Designing a nanobody against a SEL1-like repeat protein

The target is a SEL1-like repeat protein from Escherichia, possibly one domain of a longer chain.

Target sequence: MFYYEGLGGITVNKYKAIELLRKSATHGDPVAQHNLALIYSVGTKELPLDNKKAYAWFSAAYAHGLDKSVQYKLKMENRLTPEEFEKARILSKEYIEKYKN

The binder is a nanobody of 118 residues, numbered sequentially rather than by an antibody scheme.

Starting sequence: QVQLVESGGGLVQAGGSLRLSCAASGSDSSIDVVGWYRQAPGKQRDFLAVISSRGTTYYADSVKGRFTISRDNAKNTAYLQMNSLKVEDTAVYYCAADFVDTLFLFYWGQGTQVTVSS

A model of the two together, with the target as the first chain:
Amino acid sequence: MFYYEGLGGITVNKYKAIELLRKSATHGDPVAQHNLALIYSVGTKELPLDNKKAYAWFSAAYAHGLDKSVQYKLKMENRLTPEEFEKARILSKEYIEKYKN
Amino acid sequence: QVQLVESGGGLVQAGGSLRLSCAASGSDSSIDVVGWYRQAPGKQRDFLAVISSRGTTYYADSVKGRFTISRDNAKNTAYLQMNSLKVEDTAVYYCAADFVDTLFLFYWGQGTQVTVSS
């Protein structure tokens, strides 16, 4: 049997990596906000896909100085129904104000 | 293979206008989100403007009111109309876009030089 601390460690490291990323994003780091949005945009076992949150975190990253995030933000806009977009826009306003540095 | 080609750059006097084009080729897919950036020598690449397939636009504060981004979906092409040009607008201008059938696969053009003389 293939012993692999990496399998257990990889799973734990993924949860820990997302937790650290979330802490950085909530403290206003626009690179962390962008990277958290990327994970939400594709989804993982540890952080399921959520297009509205992806849009909101890309919006926060852009508002907080990471200009490249605007193209990603608009890409997420195209993946939202009009109803979902309104919820994402409200969430974006919250993230921009609450998680600024 | 997919290519973005900028055109329309050149030498123009301050106060003048230029229209840049960004044409996509080598793909059956349409441009989804497309933006314009510029880089002056020794400086970081600056965001200028972006437009979505829905027509949603964002502009950098430095160019609001002077630059207008637009698109012609039938030609798979985006444009940057630059009015009231200043010497400070001198840079290499780049477009970047992704396509409707991909997620976050942004292609960059080779750049077109814009030189504004006083």

The site is almost entirely helical. It centers on the target's stretch from Val70 to Arg79, which mixes hydrophobic, polar and charged side chains, with its Leu38, Ser41, Phe58 and Tyr62 nearby. All structures and binding effects here are inferred by computation, not observed. Each variant is compared with the reference, the best design so far, beginning with the starting sequence.

In terms of binding, Val33→Gln is a large predicted step backward. This CDR1 valine rests against the target's Gln71, Leu74 and Lys75. Glutamine hydrogen-bonds to the Gln71 backbone but gives up the other packing, suggesting that the spot suits a compact, nonpolar side chain.

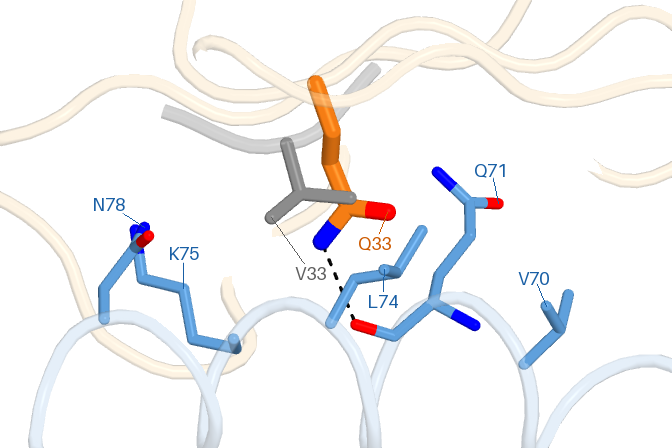
Val33→Gln near target Gln71, Leu74 and Lys75, with the old side chain gray, the new one orange and target residues blue. Only one of the repeated predictions is pictured each time, with dashes for its possible hydrogen bonds; the text follows the consensus of the predictions, so the two can differ.

Predicted affinity after Val100→Ile + Thr102→Ser + Phe106→Leu, all in CDR3, is lower. The first two leave their own contacts much as they were. Leucine, however, loses the phenylalanine's packing on target Gln71 and Tyr72, a plausible but unproven cause.

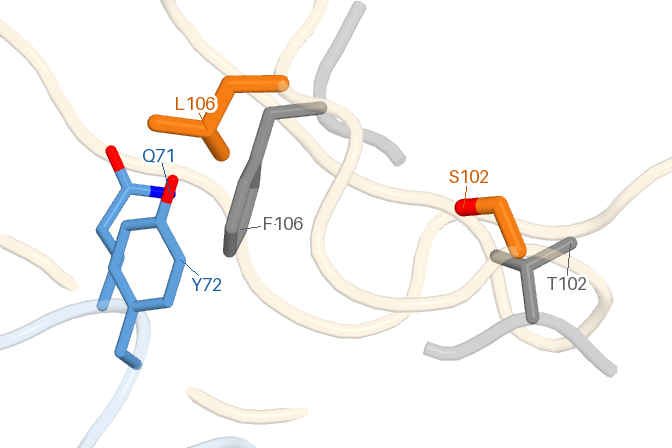
Phe106→Leu and Thr102→Ser, shown with target Gln71 and Tyr72.

Val34→Lys + Ala97→Ser + Phe106→Ile yields a binder expected to grip far less firmly. Binder positions 34 and 97 only graze target Gln71, before and after, while Ile106 keeps the packing on Tyr72 but not Gln71. In CDR1, Asp32 also loses its bonds to target Lys75 and Asn78. The blame cannot be pinned on one change.

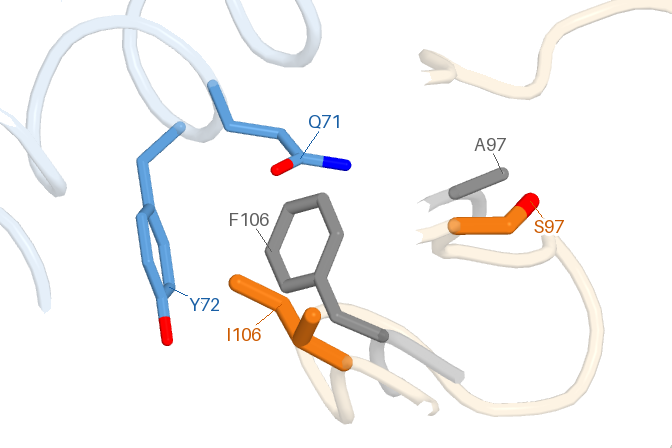
Phe106→Ile and Ala97→Ser, shown with target Gln71 and Tyr72.

According to the model, Phe104→Gly likely diminishes binding. This CDR3 ring nestles among the target's Leu38, Ser41, Phe58, Tyr72, Lys75 and Met76. Glycine makes no lasting contact, presumably leaving a largely hydrophobic pocket empty.

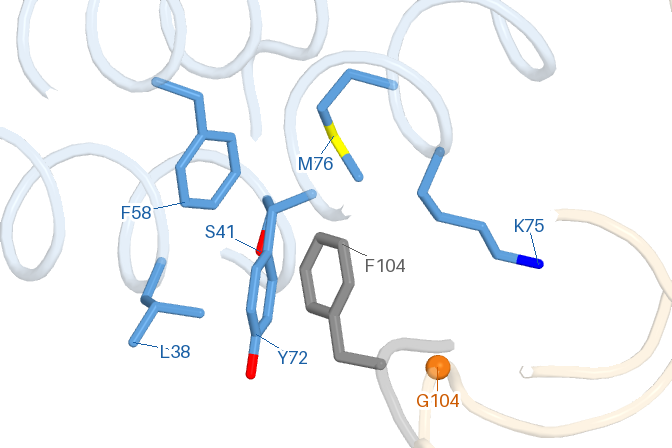
Phe104→Gly amid target Leu38, Ser41, Phe58, Tyr72, Lys75 and Met76.

For Tyr58→Glu, the computed verdict is beneficial. The CDR2 tyrosine lies against target Tyr62, Val70, Lys73 and Leu74. Glutamate keeps the Val70 contact and forms a salt bridge with Lys73, which seems worth more than the lost packing. This variant becomes the reference.

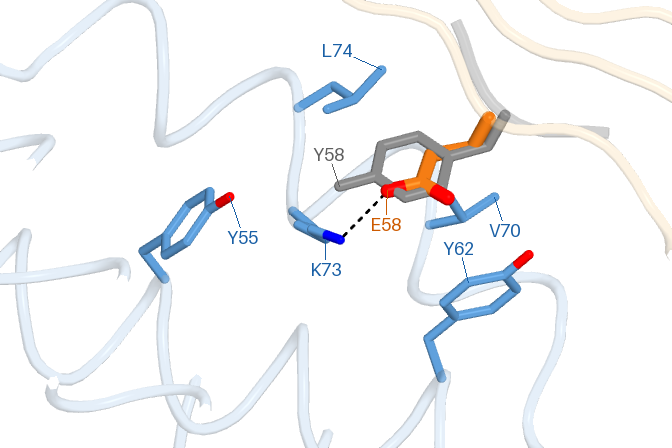
Tyr58→Glu near target Tyr62, Val70, Lys73 and Leu74.

The Tyr59→Asp variant is predicted to bind about as well as the reference. Either side chain at this CDR2 position only brushes target Tyr62, so there is little to gain or lose. Tyrosine stays.

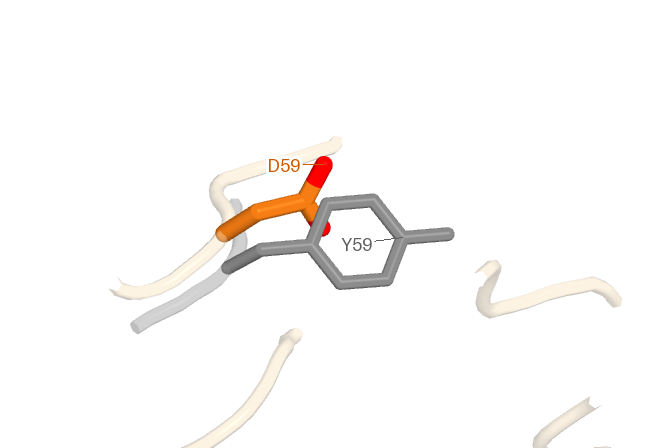
Tyr59→Asp, with no target residue close enough to be drawn.

Asp32→Met + Val50→Ser + Phe104→Ile is a major setback for modelled binding. Methionine still touches target Lys75, but without aspartate's salt bridge to it or hydrogen bond to Asn78. In CDR2, serine loosens valine's hold on target Val70 and Leu74, while Ile104 fails to settle into the pocket. Any of these losses could matter.

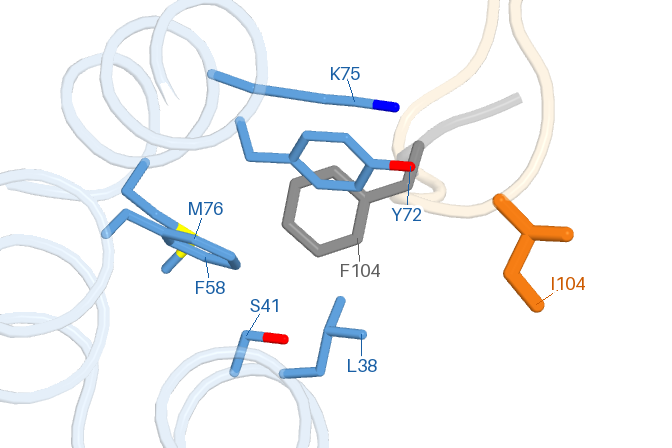
Phe104→Ile, shown with target Leu38, Phe58, Tyr72 and Met76.

With Tyr59→Phe + Ala96→Leu + Leu105→Gln, predicted affinity comes out higher. At the base of CDR3, Leu96 keeps alanine's backbone hydrogen bond to target Gln71 and adds packing against it. Binder position 59 stays peripheral and 105 makes no steady contact, so the added packing is a reasonable guess at the cause. All three changes enter the reference.

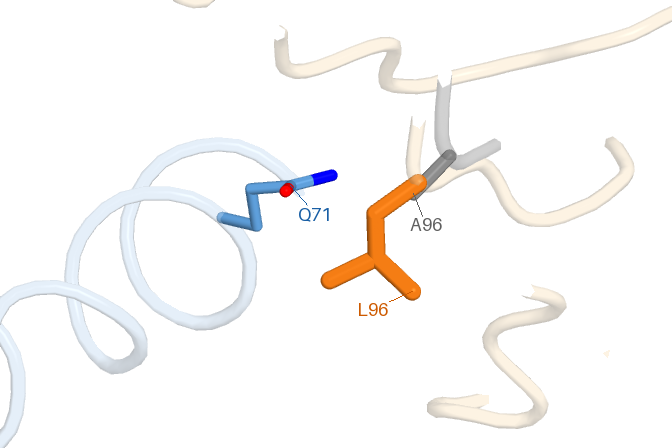
Ala96→Leu beside target Gln71.

Arg54→His gives a binder expected to hold on about as firmly. The CDR2 arginine hydrogen-bonds to the backbone of target Glu77 and Leu80. Histidine instead bonds to Asn78 and packs against it and Glu77, apparently an even trade. Arginine is retained.

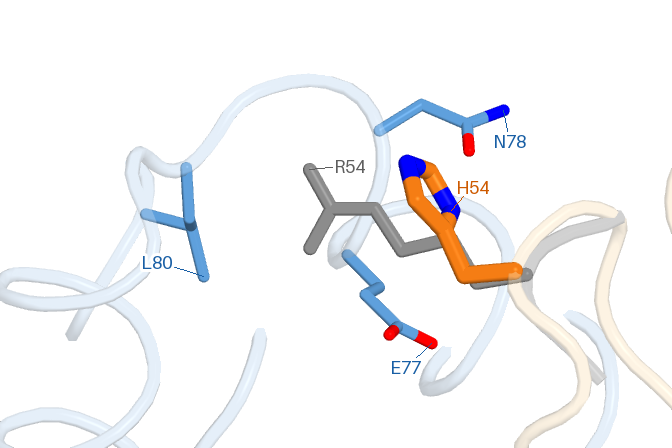
Arg54→His near target Glu77, Asn78 and Leu80.

The model suggests that Asp32→Phe + Leu96→Val + Phe104→Tyr weakens binding. Phe32 lies against target Lys75 and Asn78 but forfeits the salt bridge and hydrogen bond. Val96 preserves leucine's contacts. Tyr104 stays in the pocket, hydrogen-bonding to target Ser41 but losing Phe58. The missing charge or the altered pocket fit could be responsible.

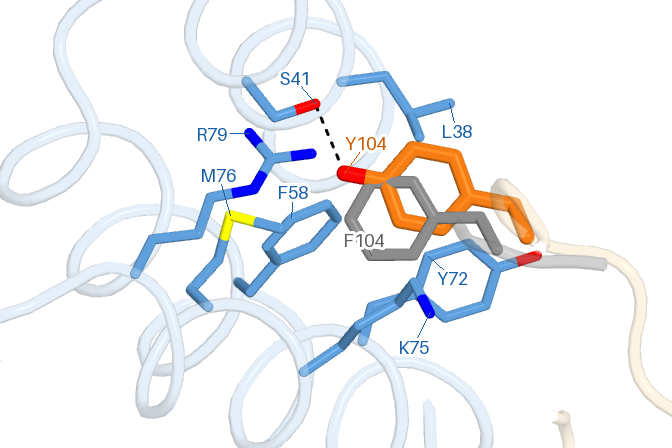
Phe104→Tyr among target Leu38, Ser41, Phe58, Tyr72, Lys75 and Met76.

Glu58→Tyr + Leu96→Ala + Thr102→Asp is computed to be detrimental. Tyrosine replaces the salt bridge to target Lys73 with a hydrogen bond and packing, and alanine gives up the packing on Gln71. Asp102 keeps threonine's backbone bond to target Lys75. The result fits with undoing changes from earlier gains.

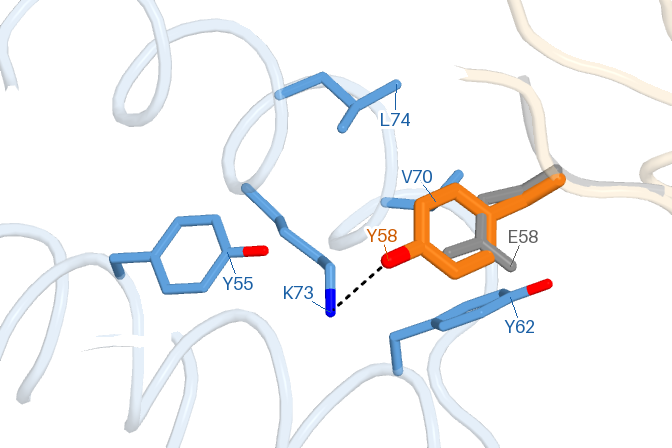
Glu58→Tyr, shown with target Val70, Lys73 and Leu74.

The Thr56→Arg variant is expected to bind about as tightly as the reference. Both CDR2 side chains pack on target Leu74 and Glu77, and arginine turns a hydrogen bond with Glu77 into a salt bridge. The binder's Ser52 loses its own bond to Glu77, perhaps cancelling the benefit. The reference stands.

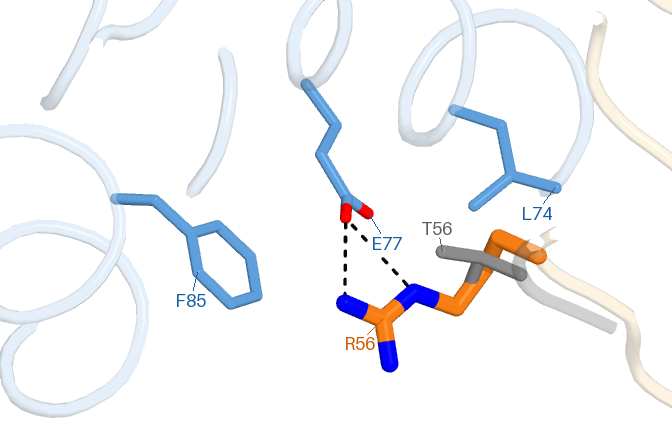
Thr56→Arg near target Leu74, Glu77 and Phe85.

For binding, Thr56→Arg + Phe59→Tyr + Leu96→Tyr is a predicted improvement. Arg56 again pairs with target Glu77, and Tyr59 stays at the margin. Tyr96 packs on target Gln71 and hydrogen-bonds to it through the side chain instead of the backbone, while the framework's Tyr37 loses its bond there. Since arginine alone was neutral, Tyr96 may contribute, though it is not tested separately. This becomes the reference.

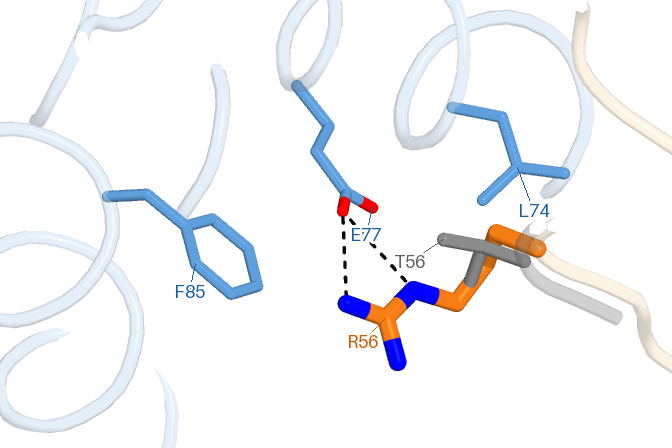
Thr56→Arg, shown with target Leu74 and Glu77.

Computed affinity following Asp98→Gln is far lower. The CDR3 aspartate packs against target Lys75 and forms a salt bridge with it, whereas neutral glutamine hardly reaches it. This single change points to the charge pair as a key anchor.

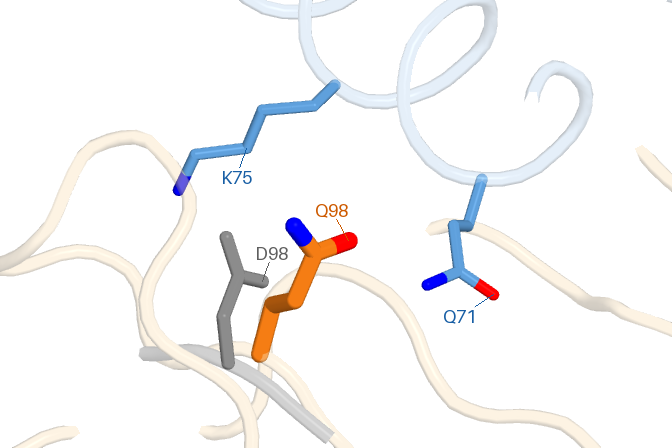
Asp98→Gln near target Gln71 and Lys75.

Val33→Tyr + Thr102→Ile + Phe106→Met produces a binder predicted to grip much more weakly. The variant cannot be placed on the target with confidence, so its contacts offer no explanation. A bulky tyrosine may crowd valine's spot against target Gln71, Leu74 and Lys75, but that is conjecture.

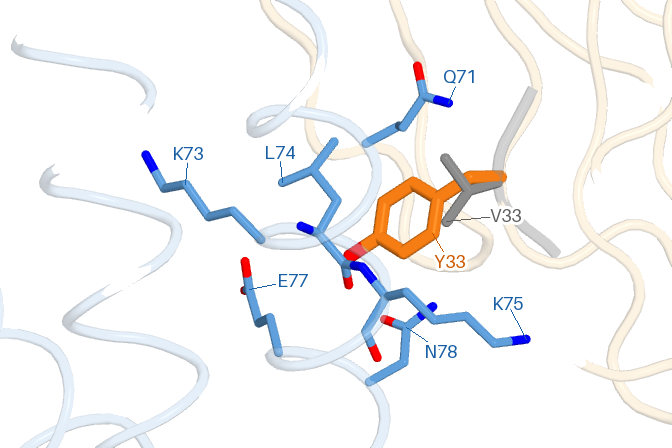
Val33→Tyr laid onto the earlier design's pose, near target Gln71, Leu74 and Lys75.

By the model's account, Arg56→Thr + Glu58→Tyr + Phe104→Gly likely cuts binding sharply. The salt bridges to target Glu77 and Lys73 give way to hydrogen bonds, and glycine vacates the pocket. Tyr58 regains broad packing, apparently too little to compensate.

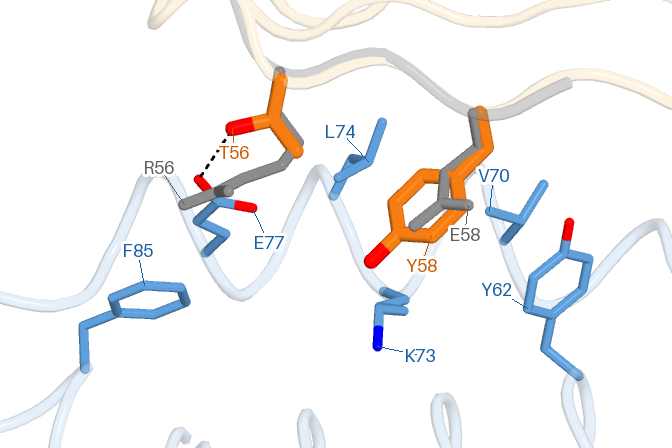
Glu58→Tyr and Arg56→Thr, shown with target Val70, Lys73, Leu74 and Glu77.

On Glu58→Leu + Thr102→Asp + Leu103→Tyr, the computed verdict is strongly detrimental. Leu58 cannot form the salt bridge to target Lys73. In CDR3, Asp102 loses the backbone bond to target Lys75, and Tyr103 loses leucine's packing on Lys75 and Arg79. Asp102 kept that bond in an earlier variant, so aspartate alone need not break it.

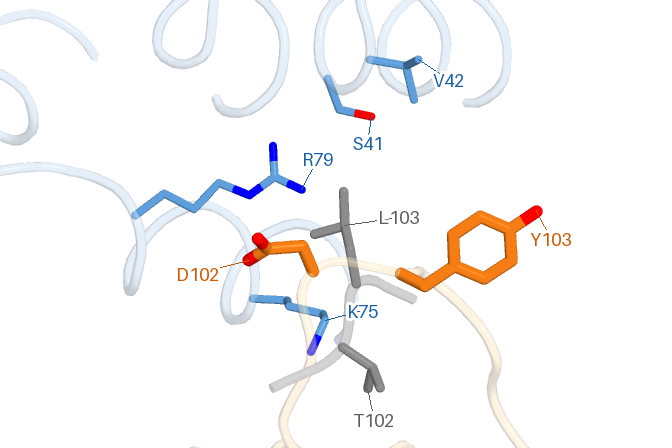
Leu103→Tyr and Thr102→Asp near target Ser41, Val42, Lys75 and Arg79.

The Phe104→Gly variant of this reference is predicted to bind far less tightly. Glycine only skims target Tyr72 and Lys75, and the binder's Asp32 and Tyr96 also lose some contact. The gains made elsewhere do not seem to make the ring dispensable.

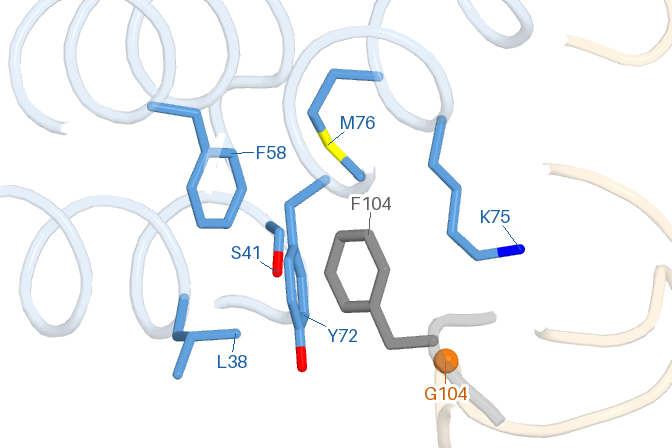
Phe104→Gly, shown with target Leu38, Ser41, Phe58, Tyr72, Lys75 and Met76.

The best design overall carries Thr56→Arg + Tyr58→Glu + Ala96→Tyr + Leu105→Gln relative to the start. It is predicted to bind far better, with a confidently modelled interface.

Final sequence: QVQLVESGGGLVQAGGSLRLSCAASGSDSSIDVVGWYRQAPGKQRDFLAVISSRGRTEYADSVKGRFTISRDNAKNTAYLQMNSLKVEDTAVYYCYADFVDTLFQFYWGQGTQVTVSS

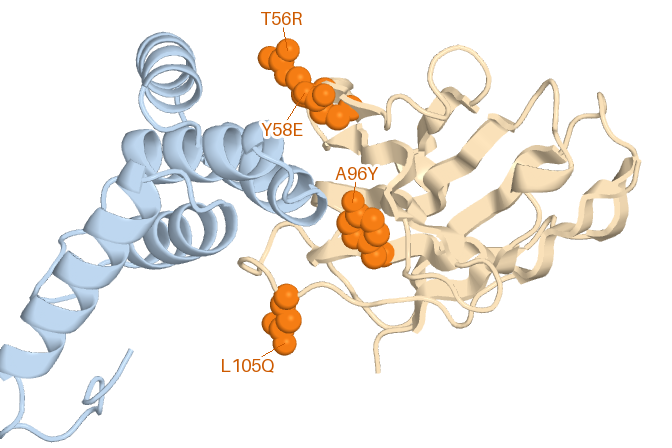
The final complex, with the target pale blue, the binder pale orange and side chains that differ from the start as orange spheres.

The predictions favor a binder that meets this target's lysines with acids: Asp98 against Lys75, Glu58 against Lys73 and, on less direct evidence, Asp32 against Lys75. They also favor phenylalanine at binder position 104, filling the pocket around target Leu38, Phe58, Tyr72 and Met76, and a compact valine at binder position 33.

Variants with several changes lend weaker support to keeping the binder's Val50, Leu103 and Phe106, and to a larger side chain at position 96 that packs on target Gln71. Binder positions 54, 56 and 59 appear more forgiving. What the predictions argue against is emptying the pocket, removing the acids that pair with the lysines, or trading snug nonpolar packing for a longer polar side chain.